The target, a bacterial SRPBCC family protein or one domain of it: MRISKISDNYRKSITSKIQLSFNVEHIWKAISKESNLELFHPYCKRNPILIWNDDGHEDEIHYMNGFVLKRKFVAWKKNVGYDLVIGNQKHEQSFVSWRLTEFEKPEICSLSISIYPYLFNLGLKFYDRIPFELYIRPKLSSYLDSVLGGLKWHLDNNKPTPKNHFGPHKWFS

The starting design, a 64-residue minibinder: FDEFDEFSEFERKVLLRYIFFYKYMFLDILSDFDDDDDDEESLRNSHPLINILLTGSVNISDLF

Predicted starting complex, target first:
């Protein structure tokens, strides 16, 4: 399901998925509240909001290693997901898409996160599939698996997920 | 004339980002195969690599 047209400019992505034994409204509340990444994202030190109201959503993610990115949400649909651009306040940004899908059983949902890295989505022919598939994809897949696993742990235990819960990540912690 | 200059400048900026990205990528990969690598060097490589990959930003101090 497409909820924004900005994804038309991005072609190359890394996607991870997880099954969650919770209804869609429960999961949506967990991923849509203010500063939610502090509760479940194992590499997030702080998640301060900049704008968080009916007119729009913007926040920052401060990683454990001091790296900081700004998230600007460009599509937002309750119980379905959201799209965002992530970067450092310039026009050169990566695209990220979160999607919830209900299973036939009402207490089981799938959540997916897709990252479209800026450098490999410029529309120019200066990229190499080998570095992307052998280096970038494994690193970002590991990252996304940990973020999704952190959410599952948080929901299962009703506690903030410990930082580096699945081990450190060389790029983010 | 100006249109062609604009494409050329844009393409040069993109190429520079790829060059720096591949430099930091190879340094990062090499640190994975050498357990004796300095933690300070490894931390330096990870930040610029991610910044270029996700935002296209190159450290301004590298230009001076």
């Amino acid at each position: 399901m497409r909820i924004s047209k900005i994804s038309d400019n991005y072609r190359k992505s890394i996607t991870s998925k997880i099954q969650l034994s919770f209804n869609v409204e429960h999961i949506w509340k967990a991923i849509s509240k203010e500063s939610n990444l502090e509760l479940f994202h194992p590499y997030c030190k702080r998640n301060p909001i900049l704008i968080w109201n009916d007119d729009g959503h913007e926040d920052e993610i401060h990683y454990m290693n001091g790296f900081v990115l700004k998230r600007k949400f460009v599509a937002w649909k309750k119980n379905v997901g959201y799209d965002l651009v992530i970067g450092n306040q310039k026009h050169e940004q990566s695209f990220v898409s979160w999607r919830l899908t209900e299973f036939e059983k009402p207490e089981i949902c799938s959540l997916s996160i897709s990252i479209y890295p800026y450098l490999f989505n410029l529309g120019l022919k200066f990229y190499d599939r080998i570095p992307f598939e052998l280096y970038i994809r494994p690193k970002l897949s590991s990252y996304l698996d940990s973020v999704l696993g952190g959410l599952k742990w948080h929901l299962d235990n009703n506690k903030p997920t410990p930082k580096n819960h699945f081990g450190p990540h060389k790029w983010f912690s | 004339f100006d249109e062609f200059d604009e494409f050329s400048e844009f393409e040069r900026k993109v190429l520079l980002r790829y060059i720096f990205f591949y430099k930091y990528m190879f340094l990062d990969i090499l640190s994975d195969f050498d357990d004796d690598d300095d933690d300070e060097e490894s931390l330096r490589n990870s930040h610029p690599l991610i910044n270029i990959l996700l935002t296209g930003s190159v450290n301004i101090s590298d230009l001076f």

The site centred on a nonpolar surface formed by the target's Leu119, Phe120, Pro131, Tyr135, Ile136 and Trp171, flanked by strand residues such as Phe67 and Ser94 and by the charged Glu92 and Lys170. The binder met it with two helices. All structures and binding effects described here were computed, and none was measured. Each step introduced one or more mutations into the running best, initially the starting design.

Step 1 combined p.Asp32Glu, p.Leu49Phe, p.Leu53Glu and p.Leu54Phe. Binder Asp32 had formed salt bridges with target Lys139 and Lys170, while Leu49 lay against target Tyr135 and Trp171. Binder Leu53 sat among target Pro117, Phe120, Ile136 and Trp171, and the Leu54 backbone hydrogen-bonded to target Ser94. Predicted affinity fell sharply, and the binder could not be placed reliably. A carboxylate in the greasy surroundings of position 53 was a plausible cause, though it was not tested alone.

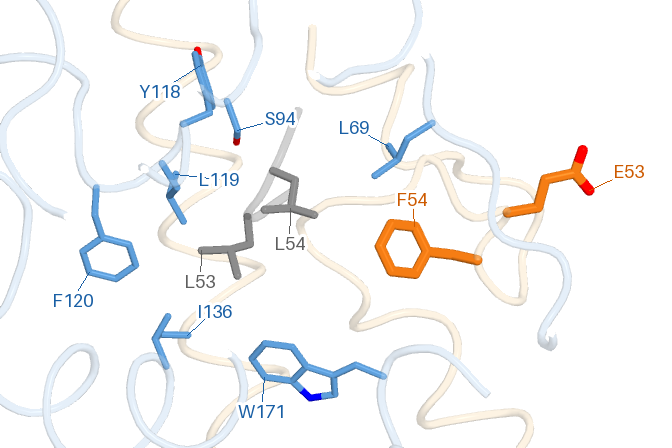
Mutations p.Leu53Glu and p.Leu54Phe laid onto the earlier pose, with old side chains gray, new ones orange, and target residues including Ser94, Phe120 and Trp171 blue. These views use one predicted model apiece and draw its polar contacts as dashes; only those that persist from model to model count as bonds in the text.

Step 2 made p.Ser46Ile in the binder's second helix, where serine had touched target Trp171 and hydrogen-bonded to the Lys170 backbone. The modelled interface improved, and this became the running best. Isoleucine gave up the hydrogen bond but rested against both target residues. Elsewhere, binder Leu43 reached target Asn65, and binder Tyr18 lost target Tyr127. The added nonpolar contact probably outweighed the lost bond.

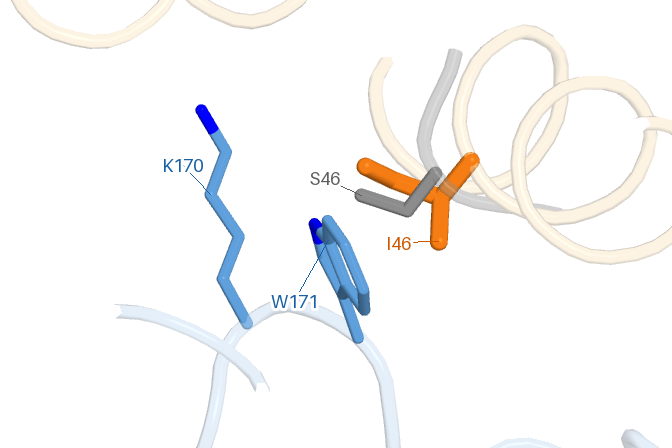
Mutation p.Ser46Ile beside target Lys170 and Trp171.

Step 3 tried p.Leu54Phe alone, at a residue that held target Ser94 through its backbone. Predicted affinity hardly moved, and leucine stayed. Phenylalanine kept the hydrogen bonds and added contact with target Ser94 and Ile115, so there appeared to be room for a ring but little reward.

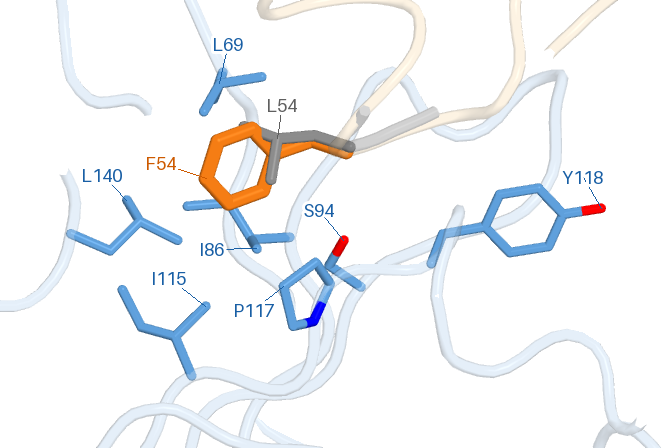
Mutation p.Leu54Phe among target Leu69, Ser94, Ile115 and Pro117.

Step 4 brought together p.Phe7Gln, p.Phe21Leu, p.Leu54Gln and p.Thr55Lys. Binder Phe7 had no lasting contact, whereas Phe21 pressed against target Leu119, Phe120, Tyr135 and Ile136. Binder Leu54 bonded to target Ser94, and Thr55 lay on target Gly87 and Asn88. The calculation strongly disfavored the set and gave no dependable binding geometry. Removing the central ring at position 21 may have mattered, but the other changes could have contributed.

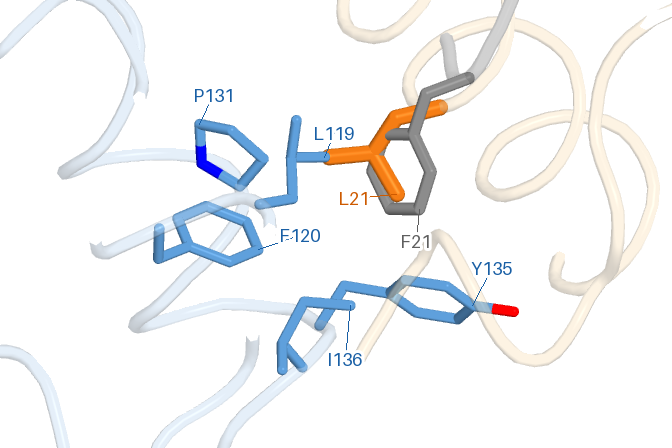
Mutation p.Phe21Leu with target Leu119, Phe120, Tyr135 and Ile136.

In step 5, p.Asp32Tyr replaced a first-helix aspartate that was paired with target Lys170. The result was about level with the running best and was not adopted. Tyrosine only grazed the lysine, while binder Tyr18 picked up target Phe120. The salt bridge seemed dispensable, perhaps because binder Asp28 also engaged that lysine.

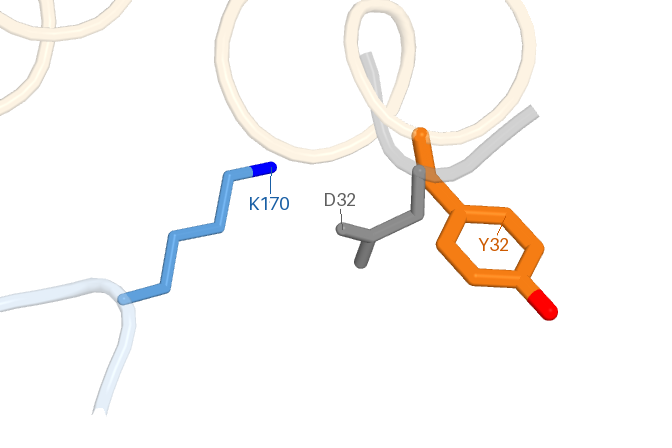
Mutation p.Asp32Tyr next to target Lys170.

Step 6 comprised p.Phe7Leu, p.Arg12Lys, p.Ile46Thr and p.Leu53Ile. The first two positions had no steady partner on the target. Binder Ile46 touched target Lys170 and Trp171, and Leu53 occupied its nonpolar pocket. The calculation showed no real preference, so the running best stood. Threonine retained target Trp171. The new isoleucine lost target Pro117 and Phe120 but kept Ile136, Trp171 and the backbone bonds to Tyr118 and Leu119, while binder Phe21 gained target Pro131. These modest changes apparently preserved enough of the core.

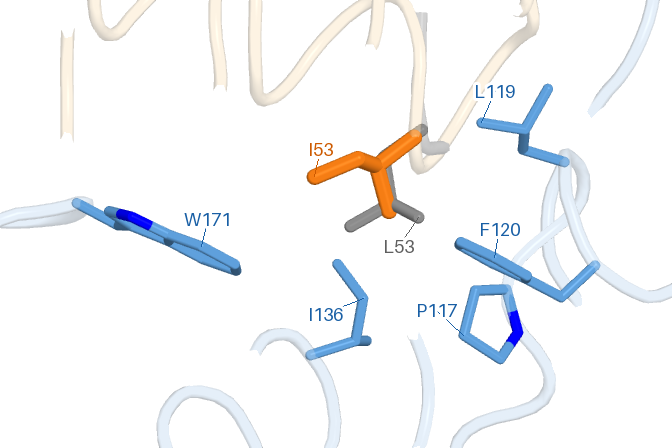
Mutation p.Leu53Ile among target Pro117, Phe120, Ile136 and Trp171.

Step 7 introduced p.Phe21Leu, p.Tyr22Phe, p.Leu43Phe and p.Leu49Arg. Binder Phe21 had covered the patch around target Phe120, with Tyr22 on target Pro131, Leu43 on target Asn65, and Leu49 against target Tyr135 and Trp171. The modelled interface deteriorated badly, leaving no trustworthy contacts to read. A smaller side chain at 21 and a charge at 49 could each have disrupted the hydrophobic centre.

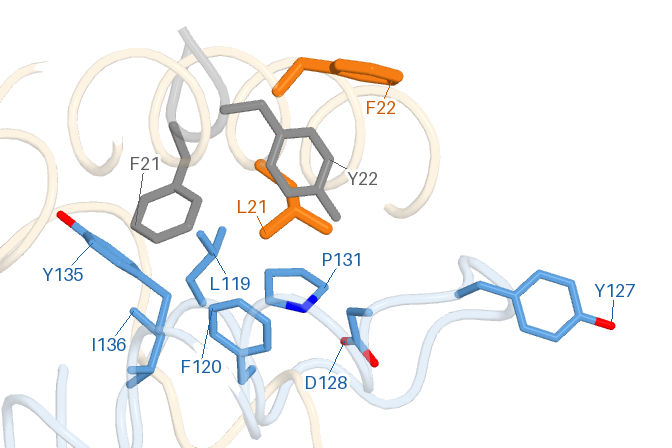
Mutations p.Phe21Leu and p.Tyr22Phe overlaid on the earlier pose, near target Phe120, Pro131 and Tyr135.

The mutations of step 8 were p.Phe21Ser, p.Leu43Arg, p.Ile50Met and p.Leu53Ala. Binder Phe21 and Leu53 had shared target Phe120 and Ile136, Leu43 met target Asn65, and Ile50 nestled against target Phe67, Trp171 and Phe172. There was a large fall in predicted affinity, and the binder's position became uncertain. Shortening both 21 and 53 probably removed much of the buried surface, although no single change could be blamed.

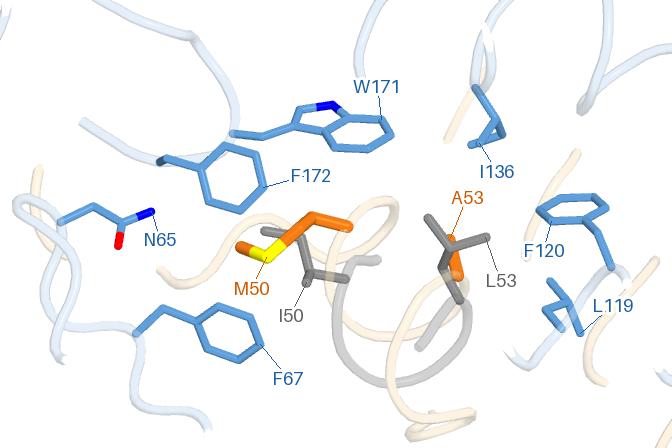
Mutations p.Leu53Ala and p.Ile50Met with target Phe67, Phe120, Trp171 and Phe172.

Step 9 applied p.Ile46Arg to the residue resting on target Lys170 and Trp171. It was disfavored by the calculation, and isoleucine remained. Arginine touched the lysine and hydrogen-bonded to its backbone, but brought like charges close together and left the tryptophan. Binder Leu43 also lost target Asn65. Repulsion and poorer nonpolar contact likely cost more than the hydrogen bond returned.

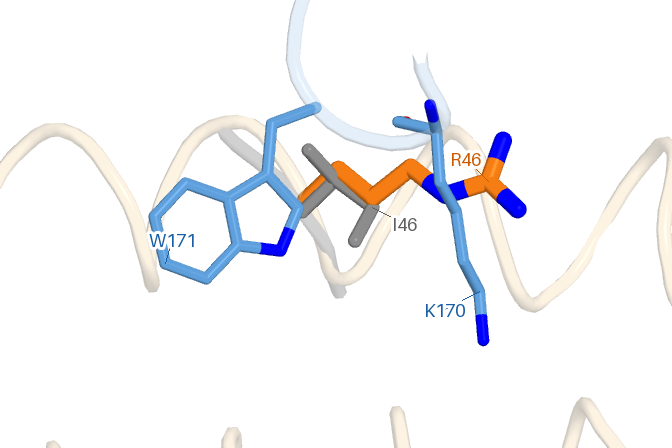
Mutation p.Ile46Arg beside target Lys170 and Trp171.

Step 10 joined p.Met25Pro, p.Asp28Glu, p.His47Trp and p.Leu53Thr. Binder Met25 had lain across target Pro131 and Tyr135, Asp28 bonded to target Tyr135 and Lys170, His47 touched target Phe67, and Leu53 filled its pocket. Predicted affinity dropped steeply, with no well-defined complex. Proline tends to break a helix, and threonine is small and polar for that pocket, so there were at least two credible explanations.

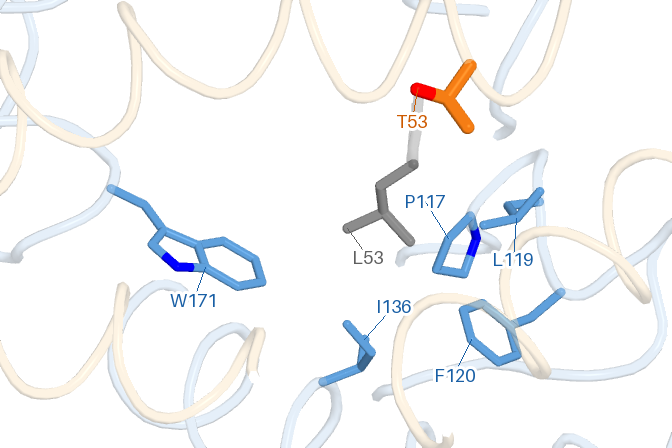
Mutation p.Leu53Thr superposed on the earlier pose, among target Pro117, Phe120, Ile136 and Trp171.

With p.Asp32Ser, step 11 again altered a salt-bridge partner of target Lys170. The modelled interface was about as good as before, and aspartate was retained. Serine hydrogen-bonded to the lysine, while binder Phe21 lost target Tyr135. Together with the tyrosine variant, this suggested that position 32 did not need a charge.

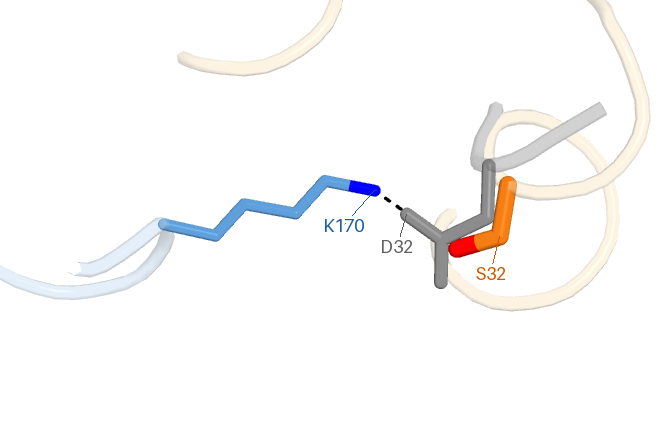
Mutation p.Asp32Ser next to target Lys170.

Step 12 made the single mutation p.Met25Lys, where methionine had spanned target Pro131 and Tyr135. The calculation disfavored it heavily and could not settle on a placement. Both side chains are long and flexible, so the likely problem was the cost of stripping water from a charged amine against a largely nonpolar stretch of target helix.

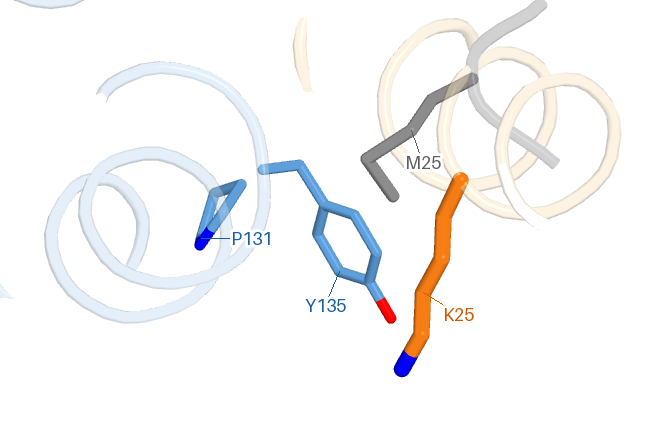
Mutation p.Met25Lys opposite target Pro131 and Tyr135.

In step 13, p.Leu53Phe changed the leucine enclosed by target Pro117, Phe120, Ile136 and Trp171. Predicted affinity was essentially unchanged, as was the running best. The ring kept those neighbours and the backbone bonds, and added target Leu119, which binder Ile52 no longer touched. Binder Tyr18 gained target Asp128. The pocket seemed to accept a larger hydrophobe without benefiting from it.

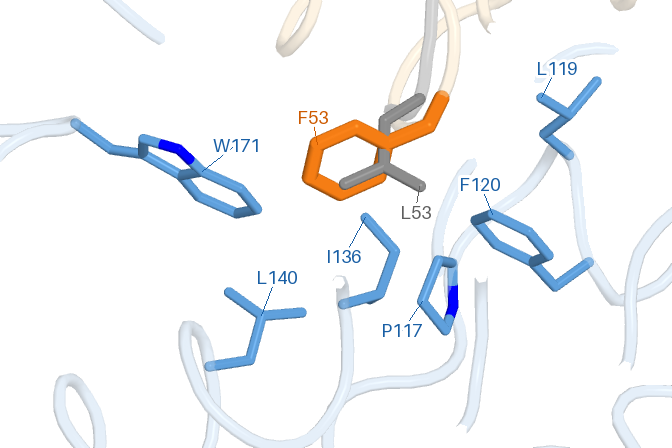
Mutation p.Leu53Phe among target Pro117, Leu119, Phe120, Ile136 and Trp171.

Step 14 combined p.Phe10Tyr, p.Arg17Gln, p.Tyr18Phe and p.Ile52Val. In the running best, Phe10 only brushed target Leu124, and Arg17 made marginal contact with target Tyr118 and Leu119. Binder Tyr18 lay against target Leu119 and Phe126, hydrogen-bonding to the former's backbone, and binder Ile52 touched the same leucine. Predicted affinity rose, and all four mutations passed into the new running best.

Binder Gln17 now rested on target Tyr118 and hydrogen-bonded to it. Binder Phe18, lacking the hydroxyl and its bond, contacted target Leu119, Phe120, Phe126 and Tyr127, whereas Tyr10 and Val52 scarcely reached the target. Binder Lys13 gained a salt bridge to target Glu92, and Leu54 gained target Leu69 and Pro117, although Val14 lost target Leu124 and Phe21 lost target Tyr135. A closer fit along the target loop around Leu119 was a reasonable explanation, but the credit belonged to the group.

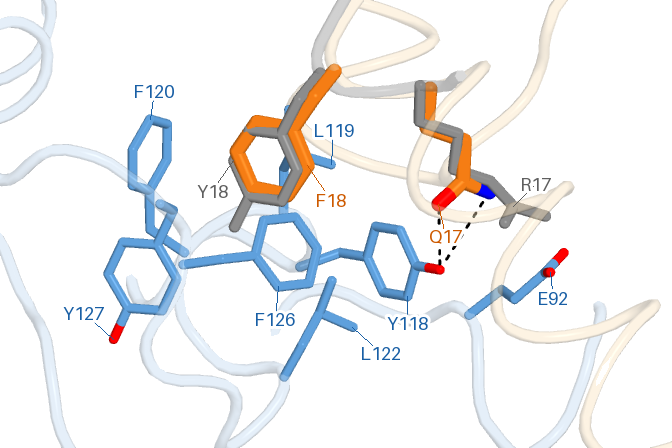
Mutations p.Tyr18Phe and p.Arg17Gln with target Glu92, Tyr118, Leu119, Phe120, Phe126 and Tyr127.

Step 15 introduced p.Tyr22Phe, p.Ile46Thr, p.Ile50Leu and p.Leu54Phe. Binder Tyr22 had touched target Pro131, Ile46 target Lys170 and Trp171, Ile50 the aromatic cluster around target Phe172, and Leu54 target Leu69, Ser94 and Pro117. The calculation rated the variant about equal, and it was set aside. Positions 22 and 50 kept their partners, and threonine kept the tryptophan. Phe54 held its backbone bonds while its side chain met target Leu140. Small gains and losses elsewhere may have cancelled.

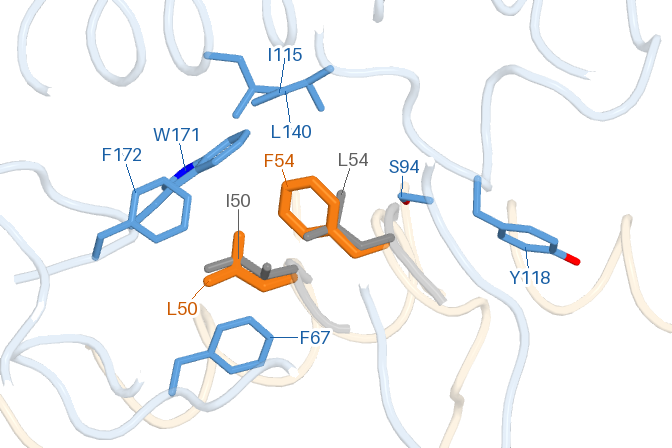
Mutations p.Leu54Phe and p.Ile50Leu near target Phe67, Ser94, Leu140 and Trp171.

Step 16 consisted of p.Lys13Asn, p.Ile50Leu, p.Asn51Tyr and p.Leu54Tyr. Binder Lys13 had paired with target Glu92, Ile50 and Asn51 both met target Phe67, and Leu54 sat by target Leu69, Ser94 and Pro117. The modelled interface deteriorated severely, and no reliable arrangement emerged. Leucine at 50 had just been tolerated in other company, so suspicion fell more on the missing ion pair or the bulky tyrosines.

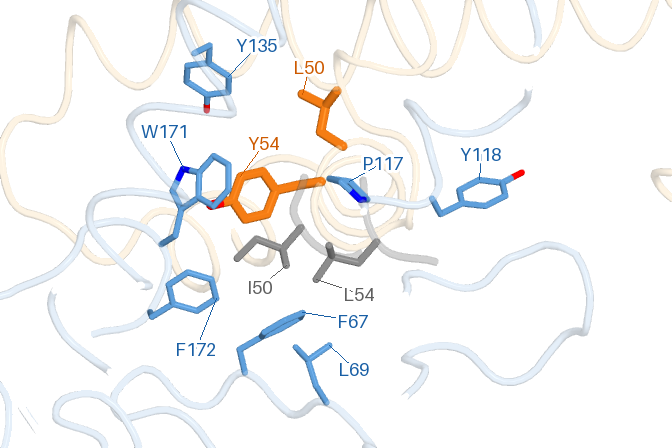
Mutations p.Leu54Tyr and p.Ile50Leu laid onto the earlier pose, with target Phe67, Leu69, Pro117 and Trp171.

Step 17 tried p.Lys13Tyr, p.Leu49Phe, p.Leu53Phe and p.Leu54Arg. These replaced the partner of target Glu92 and the binder leucines lying against target Tyr135, Phe120 and Leu69, respectively. Predicted affinity fell a long way, and the docking was too uncertain to interpret. Phenylalanine at 53 had been neutral alone in the previous running best, which pointed tentatively to the charge at 54, crowding at 49 or the lost salt bridge.

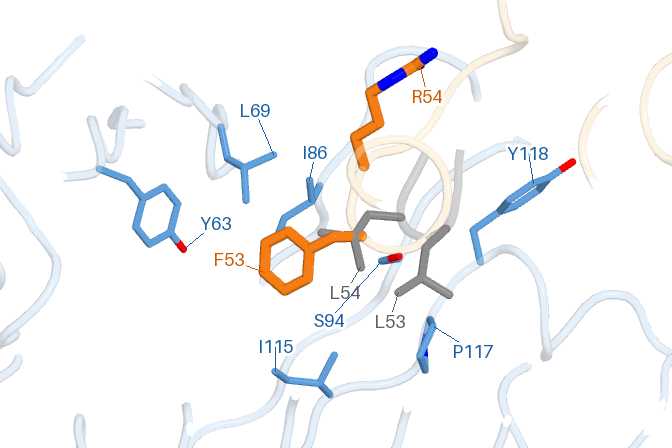
Mutations p.Leu53Phe and p.Leu54Arg overlaid on the earlier pose, near target Leu69, Ser94, Ile115 and Pro117.

In step 18, p.Leu53Lys altered only the residue held by target Pro117, Phe120, Ile136 and Trp171. It was strongly disfavored by the calculation, which found no convincing way to seat the binder. Since isoleucine and phenylalanine had been accommodated here, burying a charge was the likely penalty.

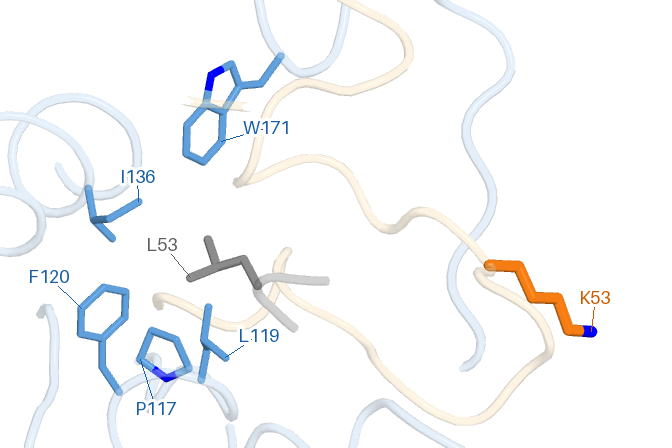
Mutation p.Leu53Lys superposed on the earlier pose, among target Pro117, Phe120, Ile136 and Trp171.

Step 19 repeated p.Leu54Phe, now with the leucine contacting target Leu69, Ser94 and Pro117. Predicted affinity held steady, and leucine was kept. The backbone bonds survived as the ring traded target Leu69 and Pro117 for Ile115 and Leu140. Binder His47 gained a hydrogen bond to the backbone of target Asn65, while Ile46 lost target Lys170 and Thr55 lost target Ile86. It looked like an even exchange.

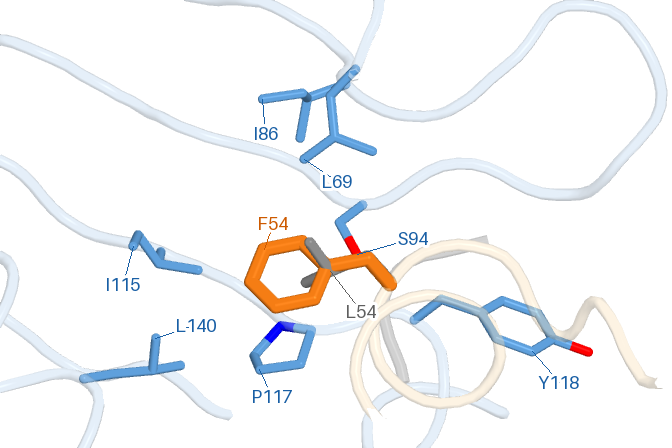
Mutation p.Leu54Phe with target Leu69, Ser94, Ile115, Pro117 and Leu140.

The best design overall came from step 14 and carried p.Phe10Tyr, p.Arg17Gln, p.Tyr18Phe, p.Ser46Ile and p.Ile52Val. The calculation favored it greatly over the start and modelled its interface with confidence.

Its sequence: FDEFDEFSEYERKVLLQFIFFYKYMFLDILSDFDDDDDDEESLRNIHPLINVLLTGSVNISDLF

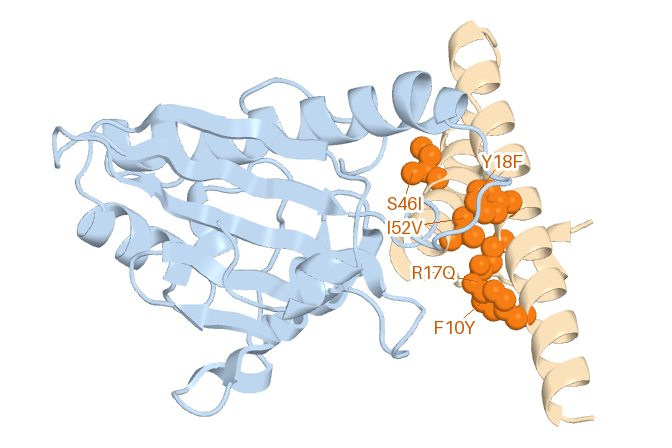
The whole final complex, with the target pale blue, the binder pale orange, and side chains that differ from the start as orange spheres.

The predictions favored a binder with a hydrophobic face built from Phe18, Phe21 and Met25 on the first helix and Leu49, Ile50, Leu53 and Leu54 on the second. The evidence was clearest at 25 and 53, where lysine alone was very damaging; support for Phe21 and Leu49 came from their contacts and from combined mutations. Position 53 suited a substantial nonpolar side chain, position 54 took leucine or phenylalanine, and both anchored the binder through backbone hydrogen bonds.

Around that core, the calculation preferred isoleucine at 46 to serine or arginine, with threonine tolerated in combinations. It favored Gln17 and Phe18 as part of a set, accompanied by a salt bridge from binder Lys13 to target Glu92, and was permissive at 32. The changes to avoid were charges in the nonpolar core and a positive side chain at 46 beside target Lys170 and, less certainly, smaller core residues or proline within the first helix.